Client: A lysine on one helix of my target, bacterial spermidine N(1)-acetyltransferase, faces a cluster of acidic side chains on my minibinder.

The target is: MKTPFIIGEKIYFRAVEMDDANLLLRCNNQPEVRETFFIAFPSNINRQELDIKNLYDRQDYIPFIICEKETDRAVGITAFHRVDLVSRAAVFSIRIADPADWGKGFGGEATRMMLKYGFDQLNLNRIQLVVSTENERGHRAYLKSGFVQEGIMRQAMYHHDRYSDFYLMSILREEYYKHGGLK

The starting binder is: MALEFQEIEFYDEDGVEVDALMQVSAFPLSDDRLRVVYVAVGAADDGFSRPARTSIVEIPREELDALLARYRREFEEFAEEFIRGYREWKRRRR

Predicted structure:
Amino acid sequence: MKTPFIIGEKIYFRAVEMDDANLLLRCNNQPEVRETFFIAFPSNINRQELDIKNLYDRQDYIPFIICEKETDRAVGITAFHRVDLVSRAAVFSIRIADPADWGKGFGGEATRMMLKYGFDQLNLNRIQLVVSTENERGHRAYLKSGFVQEGIMRQAMYHHDRYSDFYLMSILREEYYKHGGLK
Amino acid sequence: MALEFQEIEFYDEDGVEVDALMQVSAFPLSDDRLRVVYVAVGAADDGFSRPARTSIVEIPREELDALLARYRREFEEFAEEFIRGYREWKRRRR
């Protein structure tokens, strides 16, 4: 394992390194990932490398590379965004780069690891996310992880010549510990 | 805060996880009114899914138990339809 920060059962988390630029490019250019994040311009390898060089200058962003333990292969990225330690809140994201790696439990385990890290180590009170109303697989996964649906963000993203909605979901610290943190 | 979570989960003959789930949450609007969010969703690990059913309503607090009972019945119907649809979809692929 390459300098792991958090170790799970099938996966571990590590810091982002320059060698991860191609993984981030694949994550950002995947059709399903692009539909979630396509508000921004398309990316290339030079843009990803620049982003990595500046990554840890930010105080409100805590990313991890998700690695498979058996192979040390990097399979995705997860992060807290807009981390606010005064309000004890953050926005969660996760991306598994290749569809071939979906269905192996990596996303679910990574989500549980991030919830534990955010509540136990960062002392957060609220972790939130958005998920496209068209992403039933992701929506189901977040509900199983204990996220509570708060509402619908109408016309939150423009793509494919139309607007789409997002579900707004969150989990509070009290809910996490009452619910046991395992789903 | 979630008031109720229900899950119907099984693994088919190929070991594929298939489930349908429901969450109902209530948010106080005032001393005697609630905003209630219902969601039901079904998905299988091999890619079959159904559009989620969602509802957001505002009710008097005393109507919550009746509404929960209605959502449980609606979820039973949703789950039966989802599972039937999954089995038909699976059969056509094999």

Consultant: That is Lys144, which lies with Arg140 and Leu143 against the binder's strands. Here, residues numbered above 100 are the target's, and the rest are the binder's. Every structure and binding outcome is computed, not measured.

Client: Glu7Arg+Asp45Leu: good idea or bad idea?

Consultant: Bad idea; predicted binding drops. Strand residue Glu7 forms a salt bridge with Lys144, whereas arginine puts positive charge near Lys144 and Arg140. In a loop, Leu45 loses aspartate's bridge to Arg140 and backbone hydrogen bond to Arg137. Either replacement could be responsible.

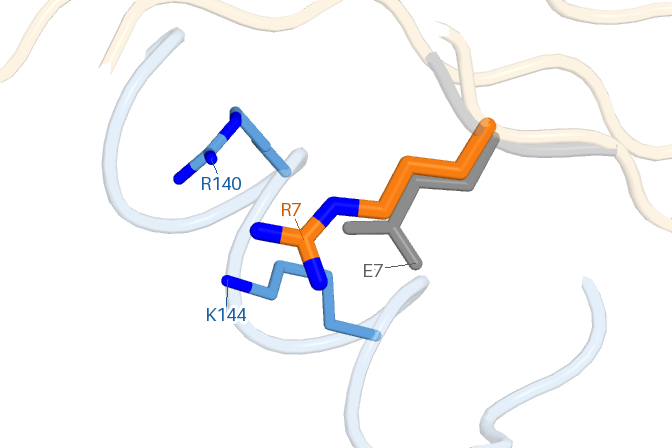
Glu7Arg near Arg140 and Lys144, with the old side chain gray, the new one orange and target residues blue. Throughout, dashed lines are the polar contacts of just the one model drawn; the text counts only contacts that most of the models share.

Client: Is binding better after Glu9Leu+Ala44Ser?

Consultant: Not better; it is predicted to be about unchanged. On the strands, Leu9 gives up a bridge to Lys144, and Ser44 loses a backbone hydrogen bond to Arg137. Phe5 settles against Lys144, perhaps compensating.

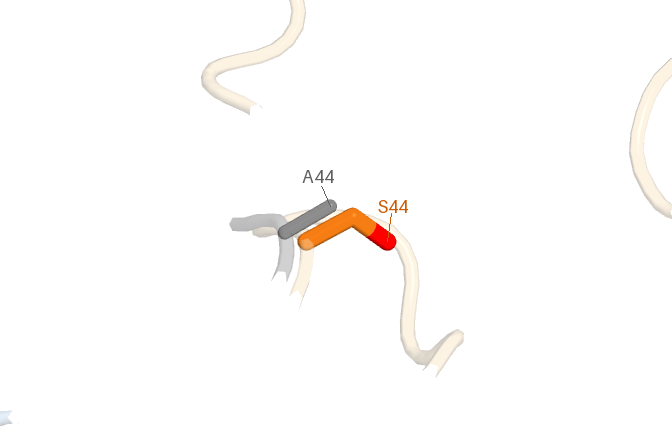
Ala44Ser, with no target residue close enough to draw.

Client: Evaluate Glu7Asp: better, worse or equivalent?

Consultant: A better binder, as modelled. The bridge to Lys144 stays, and Asp19 now also rests against that lysine. The shorter acid may fit this crowded spot more neatly. This becomes the parent sequence, on which the next step builds.

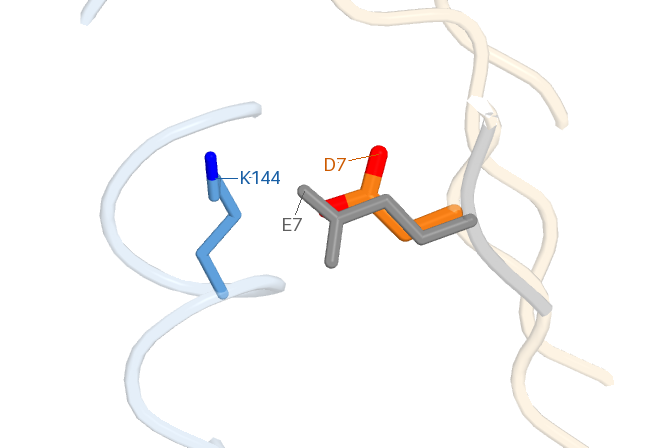
Glu7Asp beside Lys144.

Client: Is Phe27Leu worse than the parent sequence?

Consultant: No, they are predicted to be comparable. The strand's phenylalanine lies against Glu150, while leucine finds no lasting contact and Phe5 meets Lys144. The ring seems dispensable, but the parent sequence stays.

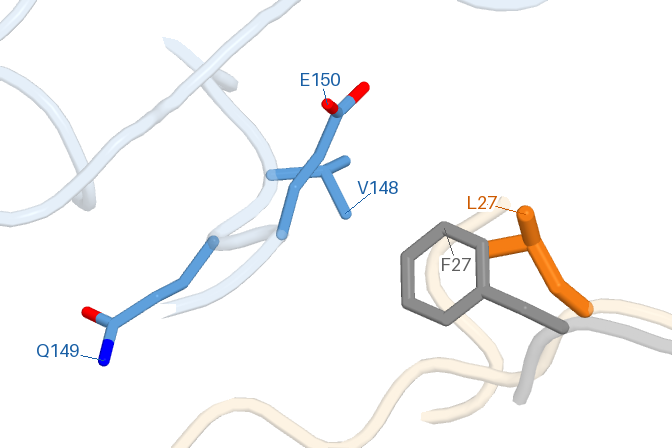
Phe27Leu near Val148, Gln149 and Glu150.

Client: Is Asp45Tyr a good idea?

Consultant: No, expected affinity falls. Tyrosine leans on Gly103 and Arg137 but loses the Arg140 bridge and the backbone bond to Arg137, and Val39 leaves Leu143. These arginines apparently prefer an acid to a ring.

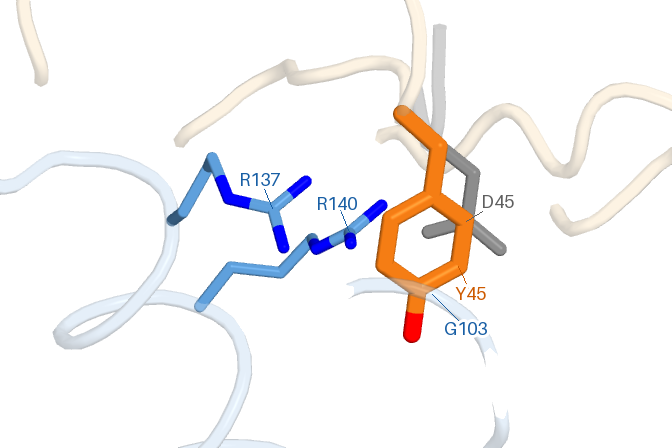
Asp45Tyr among Gly103, Arg137 and Arg140.

Client: Does Ala2Pro+Thr54Val improve binding?

Consultant: Yes, in the prediction. Both original residues only graze the target. Now Pro2, in the opening loop, sits against Val148 and Glu175, and strand residue Val54 against Ile152 and Tyr167. Swapping threonine's hydroxyl for a methyl plausibly suits those hydrophobic neighbours, though the credit cannot be divided. Both join the parent sequence.

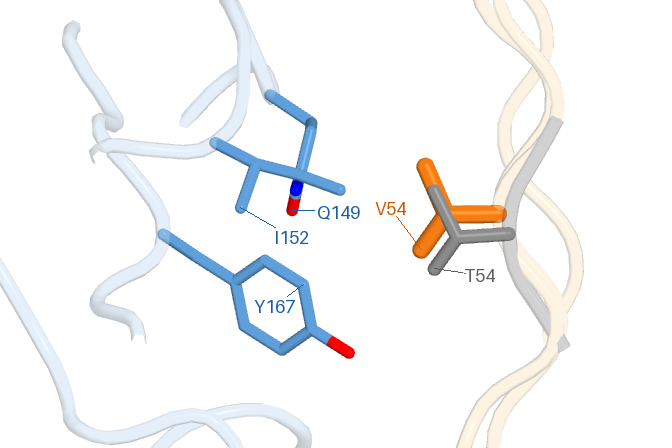
Thr54Val near Gln149, Ile152 and Tyr167.

Client: How would you rate Glu9Gln+Arg35Ile?

Consultant: A worse binder, by prediction. Neutral Gln9 loses the Lys144 bridge, and Ile35, on a strand, cannot make arginine's hydrogen bond to the Glu150 backbone. Since Glu9 was replaced earlier without evident cost, I suspect Arg35, but this step does not isolate it.

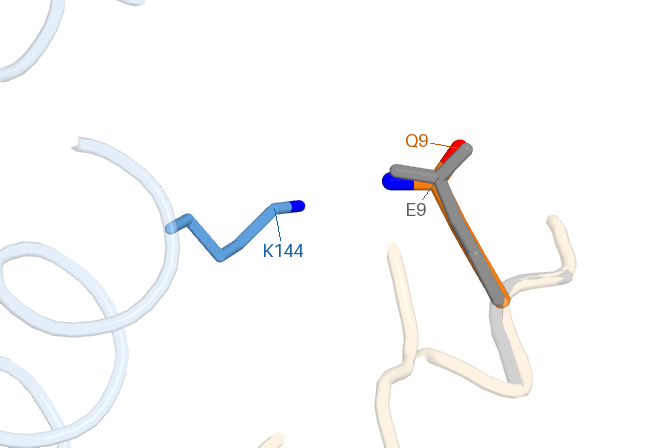
Glu9Gln beside Lys144.

Client: Is Phe27His+Asp45Tyr worse than the parent sequence?

Consultant: Yes, it is modelled as worse. Phe27 only brushes Val148 and Gln149 here, and histidine makes no stable contact. Tyr45 touches Gly103 and Arg140 but forfeits bridges to Arg137 and Arg140, echoing its setback alone.

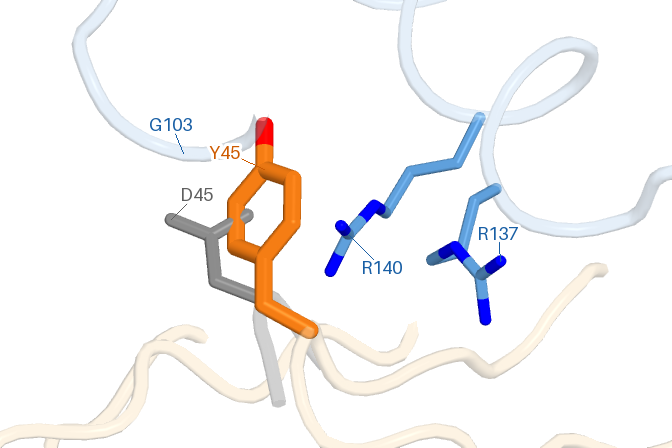
Asp45Tyr with Gly103, Arg137 and Arg140.

Client: Asp7Trp+Leu21Tyr: good or bad for binding?

Consultant: Bad; predicted binding drops sharply. Trp7 lies against Lys144 with no charge to pair. Strand residue Leu21 contacts Arg140, Leu143 and Lys144, while tyrosine keeps only Leu143, hydrogen-bonding to its backbone. Glu9's bridge goes too, as does Phe5's contact with Leu143, suggesting that the added bulk disrupts the patch.

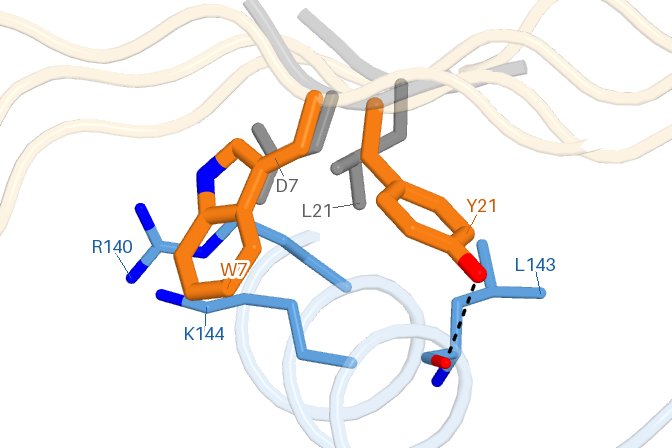
Leu21Tyr and Asp7Trp around Arg140, Leu143 and Lys144.

Client: Is binding better with Asp7Leu+Val41Ile?

Consultant: No, computed binding holds about steady. Leu7 loses the Lys144 bridge. Along its strand, Ile41 keeps valine's contact with Arg140 and trades Glu136 for Leu143. The effects may cancel, or both may be small.

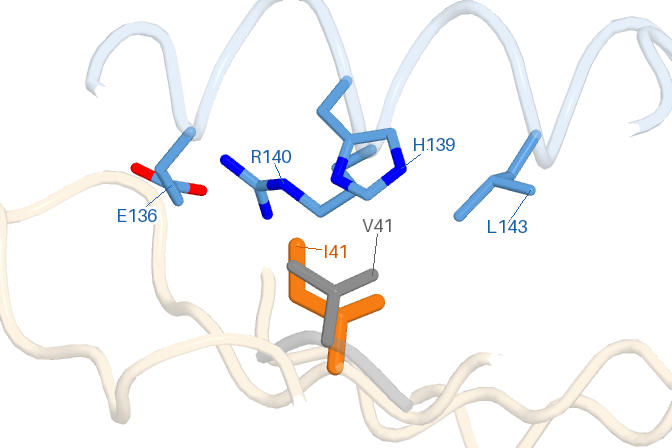
Val41Ile near Glu136, His139, Arg140 and Leu143.

Client: Evaluate Ser25Ala+Ala43Leu.

Consultant: A better binder, in the model. Both sit on strands. Position 25 hardly reaches Val148 either way. Ala43 touches only Arg140, whereas leucine spans Glu136, Arg137 and Arg140, with a backbone hydrogen bond to Arg140. Covering the aliphatic stems of those side chains is the likelier cause, though it is not isolated. Both enter the parent sequence.

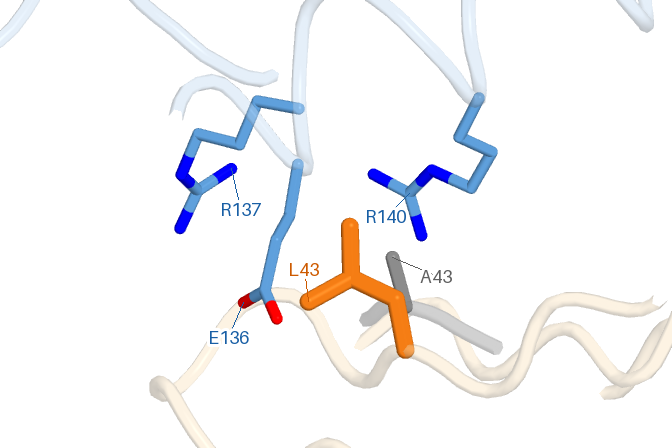
Ala43Leu against Glu136, Arg137 and Arg140.

Client: Does Phe5His+Leu21Arg bind worse than the parent sequence?

Consultant: Yes, far worse, as predicted. His5, on the first strand, abandons Leu143 and Lys144 and merely skims His179. Arg21 keeps leucine's contacts with Leu143 and Lys144, but Asp7 and Glu9 lose their bridges. Its positive charge may unsettle the lysine's surroundings.

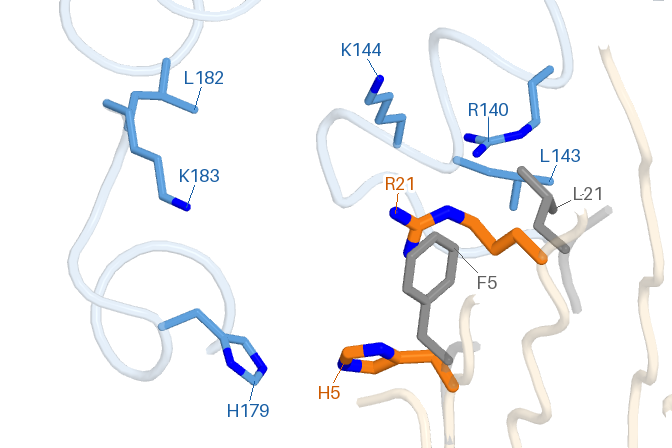
Leu21Arg and Phe5His near Arg140, Leu143, Lys144, His179, Leu182 and Lys183.

Client: Is Phe5Ala a good idea or a bad one?

Consultant: A bad one; modelled affinity declines. Alanine cannot reach Leu143 and Lys144 as the ring does. This lone replacement suggests that hydrophobic cover there matters.

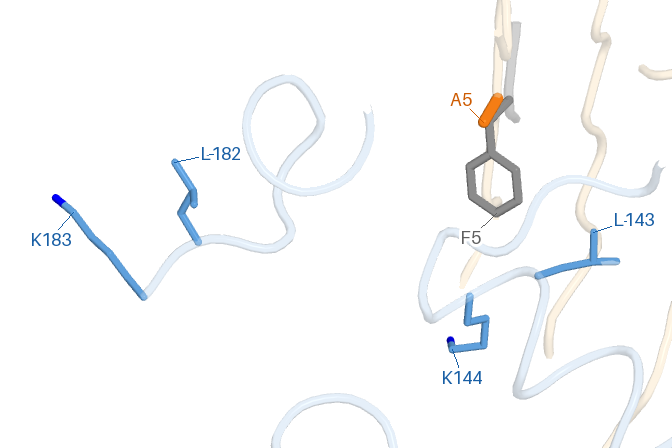
Phe5Ala near Leu143, Lys144, Leu182 and Lys183.

Client: Is binding better after Asp7His+Asp19Ser, or not?

Consultant: It is predicted to be worse. His7 touches Lys144 without bridging it. Strand residue Asp19 bridges both Arg140 and Lys144, while serine offers just a hydrogen bond to Arg140. The basic helix probably loses too much opposing charge.

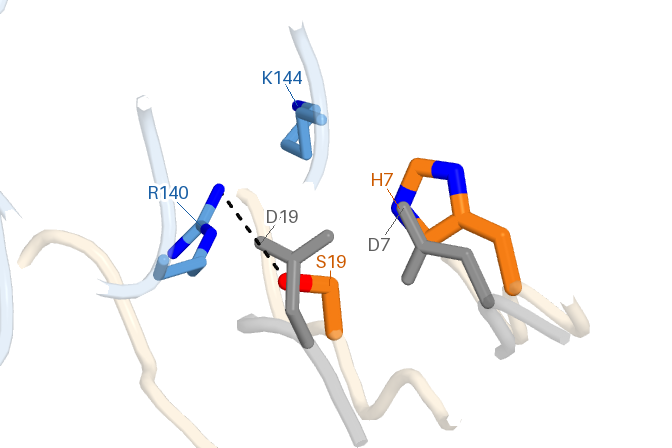
Asp19Ser and Asp7His facing Arg140 and Lys144.

Client: And Asp7Asn: better, worse or equivalent?

Consultant: Equivalent, by prediction. The Lys144 bridge disappears, and Val41 gains contact with Leu143. Asparagine is about aspartate's size, so fit may count for more than charge here. The parent sequence stays.

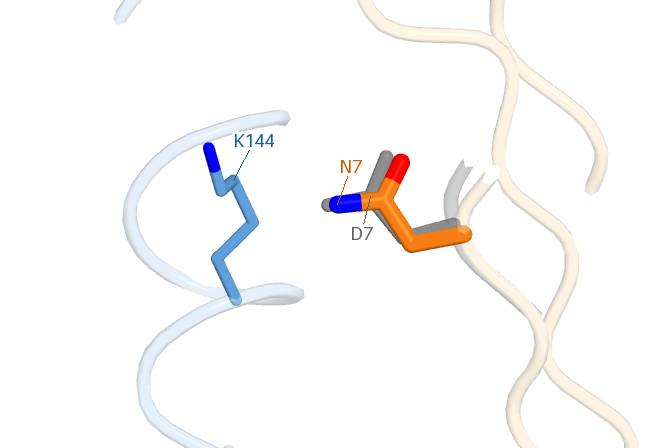
Asp7Asn beside Lys144.

Client: Which design comes out best?

Consultant: The one carrying Ala2Pro+Glu7Asp+Ser25Ala+Ala43Leu+Thr54Val. It is predicted to bind far better than the start, with a confidently modelled interface.

Its sequence is: MPLEFQDIEFYDEDGVEVDALMQVAAFPLSDDRLRVVYVAVGLADDGFSRPARVSIVEIPREELDALLARYRREFEEFAEEFIRGYREWKRRRR

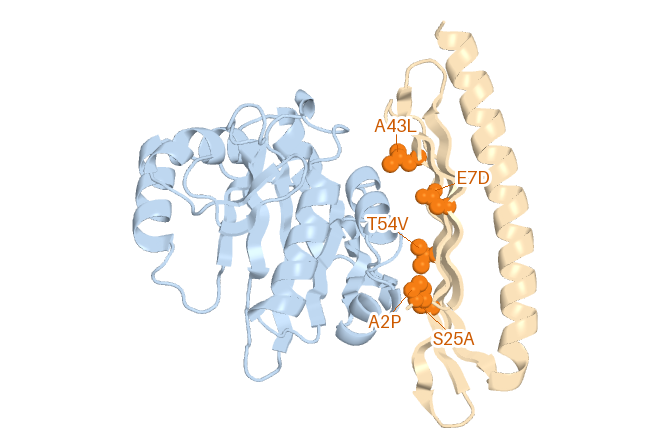
The final complex, with the target pale blue, the binder pale orange and changed side chains as orange spheres.

Client: So what does this target want?

Consultant: The predictions favor acids facing its basic helix: Asp45 at Arg137 and Arg140, and probably Asp19 between Arg140 and Lys144. Asp7, Glu9 and Glu17 also pair with Lys144, although position 7 tolerates a compact neutral residue and Glu9 may be expendable.

They also favor hydrophobic cover: Phe5 and Leu21 over Leu143 and Lys144, Leu43 along Arg137 and Arg140, Val54 on Ile152 and Tyr167, and Pro2 on Val148. Polar Gln23 and Arg35 hydrogen-bond to the target backbone between Phe147 and Glu150, though Gln23 is untested.

The changes to avoid are shrinking Phe5, removing the acid at 45 and, judging from paired replacements, putting large rings or positive charge at 7 and 21.